# A nanobody on the helical face of SsgA

The surface this nanobody covers on SsgA, a sporulation and cell division protein from Lentzea, is a pair of helical stretches and the loops beside them. It presents phenylalanines and small aliphatic side chains, with acidic residues along its edges. Every structure and outcome described here is computed, and none has been measured.

Target sequence: MHGNEDKEITRHLSFSATSRPGASVGAVLRYSTASPYEVTATFTSPADGSVVTWSFARELLFDGLFVATGCGDVSVRPAPQDADVIHLELRSDHGHAVLSTPVSDVAEFLAETHRVVAPGDESLWFNFDQELHRLVETG

Starting nanobody: QVQLQESGGGLVQPGGSLRLSCAASGTIVDRLLLGWYRQAPGKERELVASILDESSIYYAESVEGRFTISRDNVKNTLYLQMNSLKPEDTAMYYCRDLVTNSWGQGTQVTVSS

Structure prediction before any mutation:
Amino acid sequence: MHGNEDKEITRHLSFSATSRPGASVGAVLRYSTASPYEVTATFTSPADGSVVTWSFARELLFDGLFVATGCGDVSVRPAPQDADVIHLELRSDHGHAVLSTPVSDVAEFLAETHRVVAPGDESLWFNFDQELHRLVETG
Amino acid sequence: QVQLQESGGGLVQPGGSLRLSCAASGTIVDRLLLGWYRQAPGKERELVASILDESSIYYAESVEGRFTISRDNVKNTLYLQMNSLKPEDTAMYYCRDLVTNSWGQGTQVTVSS
Repeated sequence: MHGNEDKEITRHLSFSATSRPGASVGAVLRYSTASPYEVTATFTSPADGSVVTWSFARELLFDGLFVATGCGDVSVRPAPQDADVIHLELRSDHGHAVLSTPVSDVAEFLAETHRVVAPGDESLWFNFDQELHRLVETG
Repeated sequence: QVQLQESGGGLVQPGGSLRLSCAASGTIVDRLLLGWYRQAPGKERELVASILDESSIYYAESVEGRFTISRDNVKNTLYLQMNSLKPEDTAMYYCRDLVTNSWGQGTQVTVSS
């Protein structure tokens, strides 16, 4: 049984830039039952403290634990020669980065999101009638 | 922690079948993220098949159509049904849970005429 109130899961992770192994990038992964299909990652730049947020499918992150998976500007894959590490590739107009982190940290975050919203149950958190009325009223 | 124990390996002729099992025990969470990997002599360990739930199953191209992964959540057991085995399938087969980053000790599969 799921609740009607929104829940949010937050996990603080540390990534390494694969091009600069000594550089650490702090990140916060978030999952909200209000947006049950997506995950957000908020990165803090070690150079100037600026913050960048990326959103992508929870399923993309999940599939990427096992096989190279990409969708536009975001790709996730197991590291080619280190089964304990995953690579997150991010592309934007301003740059391209490949970040690495332990697979278990990401898997644990995803497992927590699965306890709240199981894979395949995302639509149970979507209020179709309420959204349909809202779209009809504004459109 | 989760402990994983593989079984079901053995020697089989080309074209034969084997069913591998992986029993999970210890401090078990409901949502183990499980996969089968294999390592042939002189090669790196590679993904064979993985299962997140009934709707999310992956197979390496080399085994698709011949191998079937499944799980029994009541028994906490992961299975790999291997049909139409080829000499290229000879390897040590490992079970893994990604959440705990736990590996089994492996079970040997040898396909030879």

Numbering runs sequentially along each chain and follows no antibody scheme. Substitutions are always in the nanobody, and each variant is compared with the parent, the best design up to that point.

## The D84 loop and the CDR1 side

N101R replaces a CDR3 asparagine that hydrogen-bonds to the target's D84. The variant ranks far worse than the parent, and no reliable pose emerges. Arginine might seem a natural partner for aspartate, but it is much longer than asparagine and probably overshoots. It also adds positive charge near the nanobody's R96, which already pairs with D84.

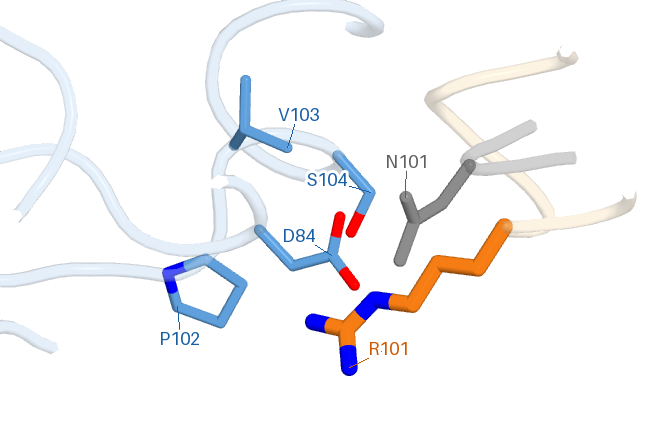
N101R beside the target's D84, P102, V103 and S104, with the old side chain gray, the new one orange and target residues blue. Each close-up shows one of several predicted models, with close polar atoms joined by dashes; the text follows the consensus of the predictions, so the two can differ.

L34P alters a CDR1 leucine that only grazes the target's F66. It ranks about level with the parent, which is kept. The proline makes no consistent contact with the target, and there was apparently little at the interface to lose.

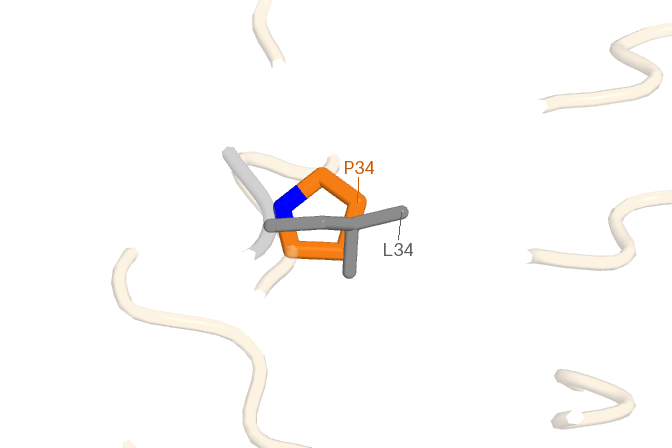
The site of L34P, with no target residue near enough to draw.

R96Y changes the CDR3 arginine that forms a salt bridge with the target's D84, rests against A83 and hydrogen-bonds to that alanine's backbone. Predicted affinity falls steeply. The complex no longer settles into a credible arrangement, likely because a rigid, neutral ring cannot serve a carboxylate and a backbone group the way arginine's flexible, charged tip can.

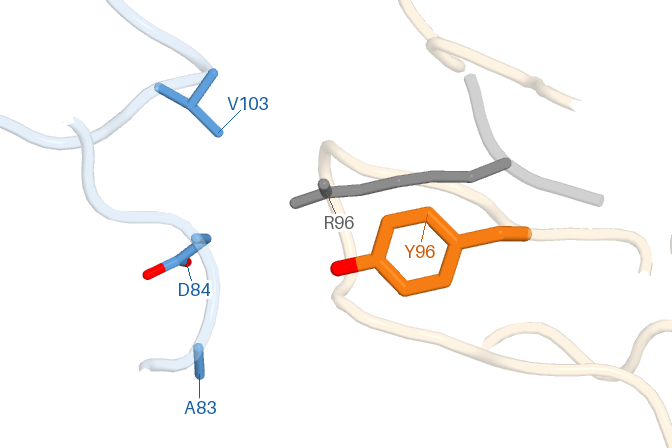
R96Y with the target's A83, D84 and V103.

In CDR1, L33 lies against the target's F62 and A107, and L33R puts an arginine there. This variant scores below the parent and yields no trustworthy pose. The probable cost is burying a charge among nonpolar groups, which strips it of water without offering a partner.

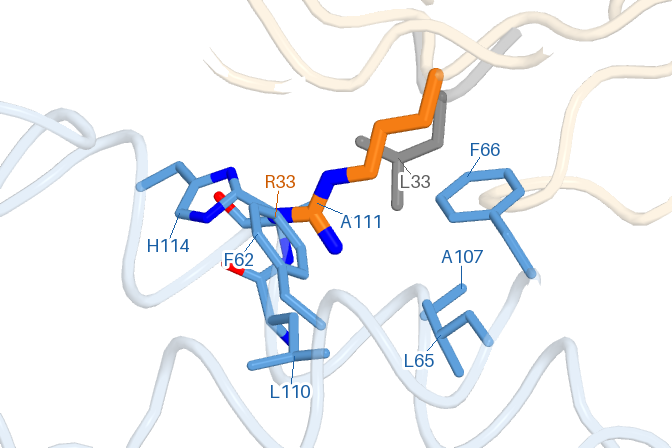
L33R, laid onto the parent's pose, among target residues including F62, L65, F66 and A107.

## The helical face and its margins

V99Y swaps a CDR3 valine that touches the target's A107 for a tyrosine. The substitution is expected to hurt. The ring contacts both S104 and A107 of the target, but the pose shifts and the nanobody's N101 loses its hydrogen bond to D84. It seems the nanobody has to move to make room, at the expense of its polar contacts.

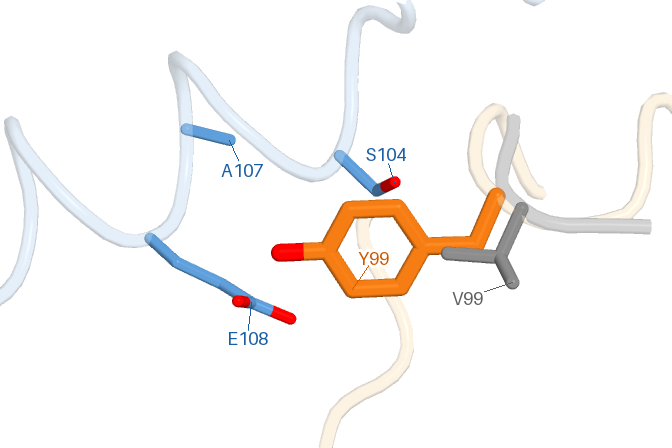
V99Y near the target's S104, A107 and E108, with the parent laid onto the new pose.

L33P puts proline in place of the leucine that meets the target's F62 and A107. It ranks far below the parent, with no dependable pose. Proline has little of leucine's reach and restricts the backbone, so it may both leave a gap and distort CDR1.

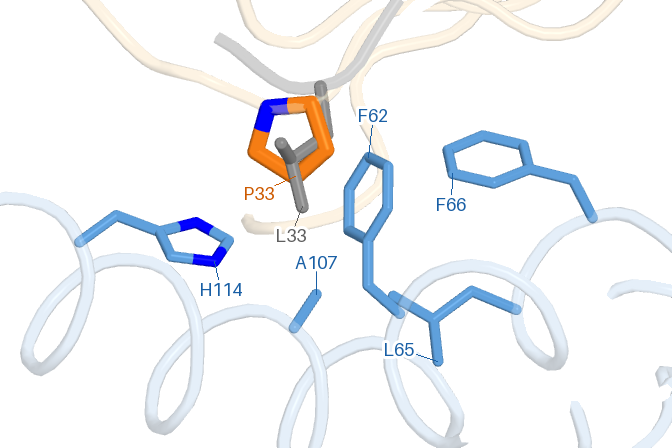
L33P facing the target's F62, L65, F66, A107 and H114.

D53I changes a CDR2 aspartate that just brushes the target's P119. Predicted affinity is essentially unchanged, and the substitution is not carried forward. The isoleucine settles against the target's A118, but a small nonpolar contact on the exposed rim is presumably worth little.

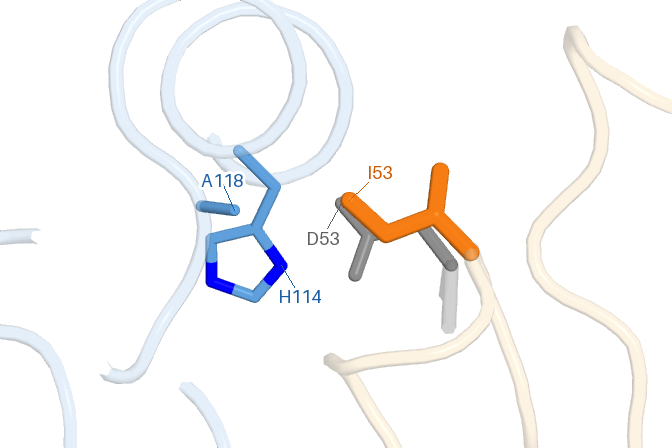
D53I near the target's H114 and A118, with the parent laid onto the new pose.

The CDR3 leucine replaced in L98P nestles among the target's L65, F66 and V103. This variant scores far below the parent. No convincing pose remains, and the likely explanation is twofold: proline withdraws the side chain that fills this hydrophobic patch, and it constrains the loop that also carries the nanobody's R96 and N101.

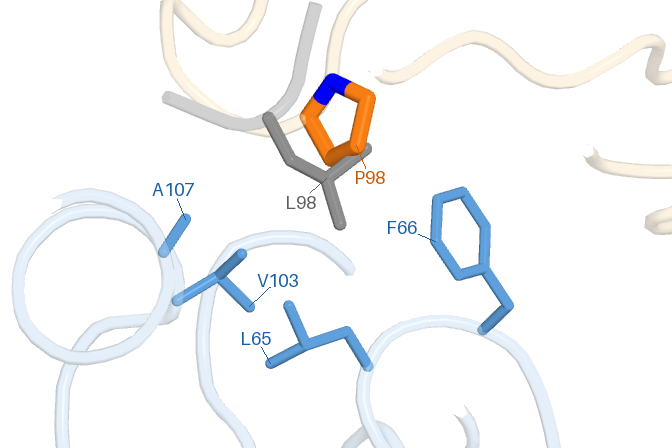
L98P with the target's L65, F66, V103 and A107.

## The base of CDR1 and the polar side of CDR3

L34F enlarges the leucine that glances off the target's F66. The ranking hardly moves, so the parent stays. The phenylalanine finds no lasting contact with the target, which suggests that this side chain points mainly into the nanobody itself.

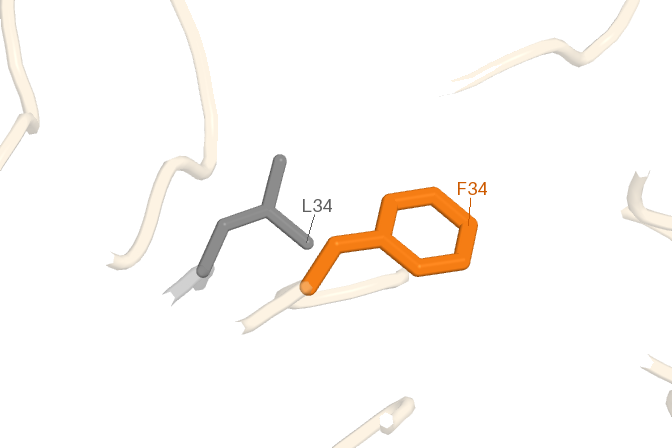
The site of L34F, where no target residue lies close enough to show.

R96M exchanges the arginine that engages the target's A83 and D84 for another long, flexible side chain. The variant ranks worse. Methionine only skims A83, and other contacts go too: the nanobody's L33 leaves the target's F62, L98 leaves the target's L65, and N101 no longer bonds to D84. Taken with R96Y, this suggests that the charged, hydrogen-bonding tip is what matters, and that it helps seat the rest of the interface.

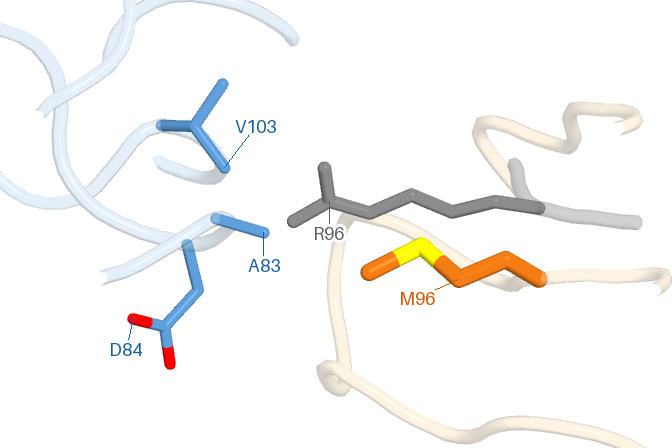
R96M beside the target's A83, D84 and V103.

With N101F, an aromatic ring replaces the amide that hydrogen-bonds to the target's D84. Predicted affinity drops sharply, and the pose becomes uncertain. Phenylalanine cannot make that bond and, like arginine, is considerably larger than asparagine. Both results point to a site suited to a compact polar group.

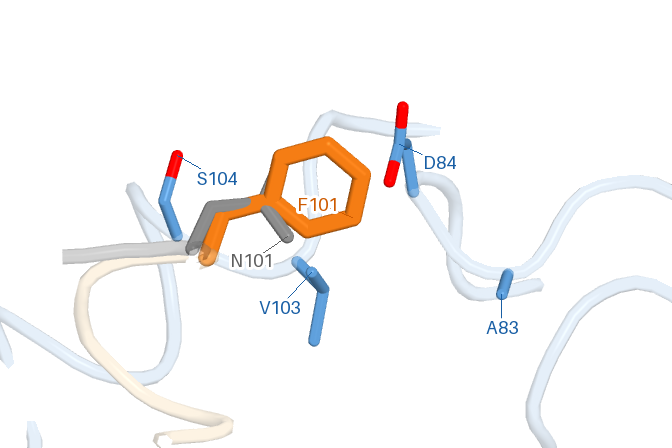
N101F, laid onto the parent's pose, with the target's A83, D84, V103 and S104.

L34S puts a small polar residue where leucine has its marginal contact with the target's F66. It scores below the parent and gives no reliable pose. Interface contacts do not explain this, since proline and phenylalanine lose the same contact at no evident cost. Both of those are nonpolar, so perhaps the position needs some hydrophobic bulk to support CDR1 from within.

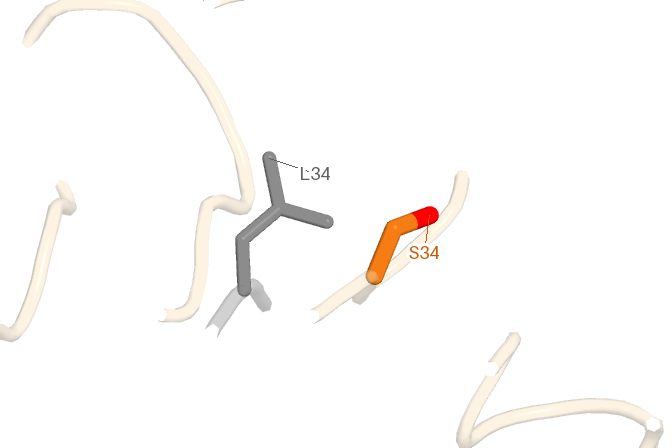
The site of L34S, with no target residue within drawing range.

## The patch around A107

V99I adds one carbon to the valine resting on the target's A107. Predicted affinity rises, and this variant becomes the parent. Isoleucine keeps the A107 contact and extends to the target's E108. It retains valine's branching near the backbone and probably fills a little spare room without the displacement seen with tyrosine.

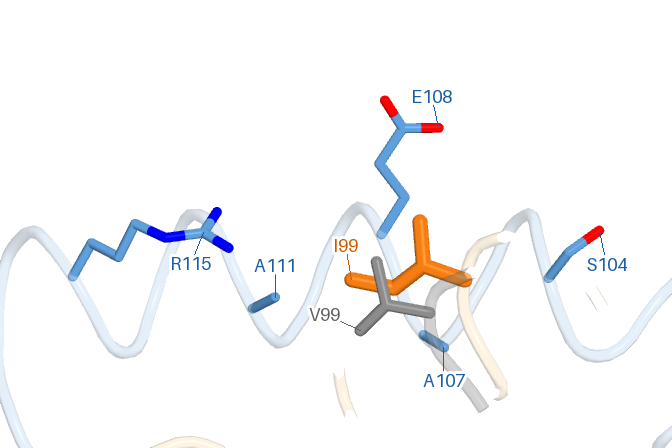
V99I with the target's S104, A107, E108, A111 and R115.

L33F is made on that new parent, in which L33 rests against the target's F62. The variant ranks better and takes over as parent, now carrying L33F/V99I. The ring spans the target's F62, L65, F66 and A107, while the nanobody's L98 gives up its contact with L65. A broad, nonpolar side chain appears to fill this hollow more completely than leucine, consistent with the losses from a charged arginine and a short proline.

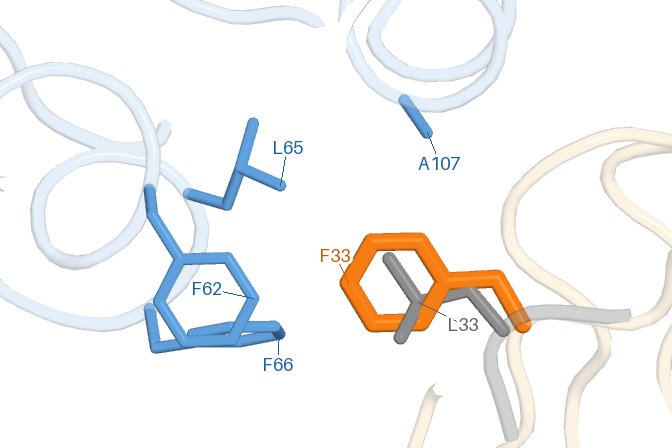
L33F among the target's F62, L65, F66 and A107.

## CDR2 between F62 and H114

S56R replaces a CDR2 serine that sits against the target's F62 and hydrogen-bonds to H114. The variant ranks far worse than the parent. Its new contacts look attractive: the arginine forms salt bridges with the target's E59 and D63 and lies against E59, F62 and P119. Elsewhere, the nanobody's F33 picks up the target's A111, and R96 regains packing against A83.

However, the H114 bond disappears, the nanobody's F33 and Y58 both lose the target's F66, and L52 loses the target's A111. Salt bridges near solvent often contribute little, and here they probably fail to repay the disrupted hydrogen bond and aromatic packing.

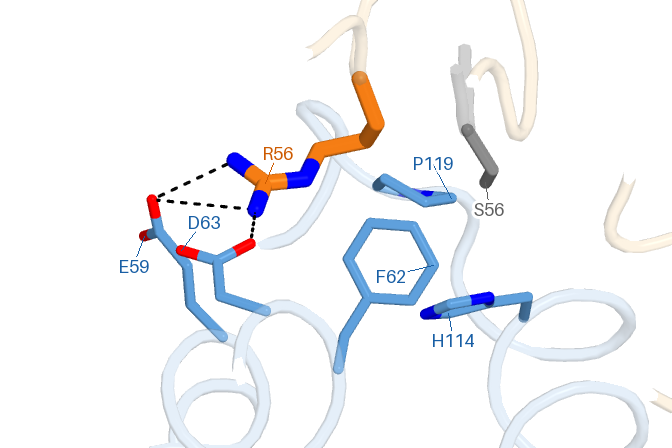
S56R with the target's E59, F62, D63, H114 and P119.

S56P removes the same serine, with its contacts to the target's F62 and H114, in favor of proline. It is expected to hurt badly. Proline holds no stable contact with the target, and again the nanobody's F33 and Y58 come away from F66. That such different replacements share these losses suggests the serine helps position CDR2 and the aromatic side chains nearby.

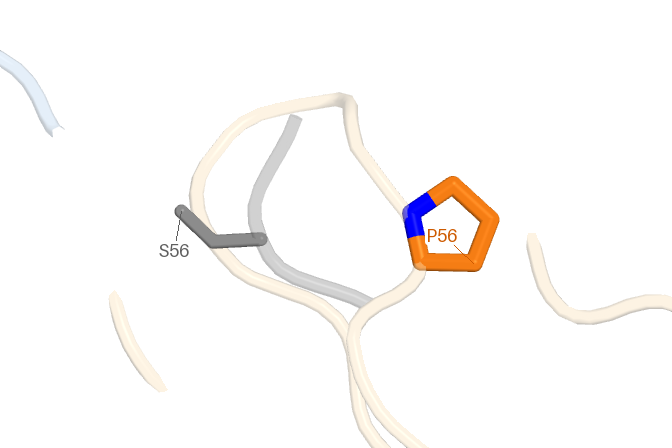
The site of S56P, with the parent laid onto the new pose and no target residue near enough to draw.

## The assembled complex

The best design is L33F/V99I. It ranks far above the starting nanobody, and its interface is predicted with confidence.

Final nanobody: QVQLQESGGGLVQPGGSLRLSCAASGTIVDRLFLGWYRQAPGKERELVASILDESSIYYAESVEGRFTISRDNVKNTLYLQMNSLKPEDTAMYYCRDLITNSWGQGTQVTVSS

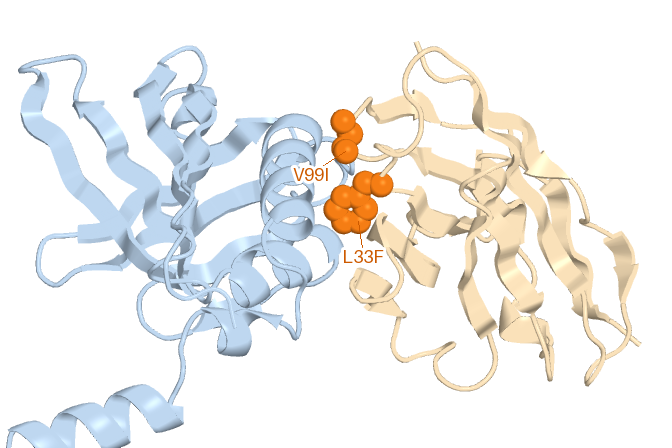
The whole complex, with SsgA pale blue, the nanobody pale orange and the side chains from L33F/V99I as orange spheres.

## What SsgA wants from a binder

The predictions favor close nonpolar packing over the target's F62, L65, F66 and A107. On the nanobody, that means phenylalanine at 33, leucine at 98 and a medium-sized branched side chain at 99, where isoleucine does best and tyrosine seems too large. The nanobody's L47, S50 and Y58 also surround the target's F66, though they are not varied here.

Polar contacts on either side appear to hold that packing in place. The target's A83 and D84 favor arginine at nanobody position 96 and a compact hydrogen-bond donor, asparagine, at 101. The target's H114 favors the small serine at 56. Nanobody position 53 accepts either aspartate or isoleucine, while 34 seems only to need to stay nonpolar.

The predictions argue against proline at nanobody positions 33, 56 and 98, a charge at 33, a neutral residue at 96, and bulky side chains at 101. Extra contacts, even salt bridges, are not expected to help when they come at the cost of the hydrogen bonds to the target's D84 or H114, or of the packing around its F66.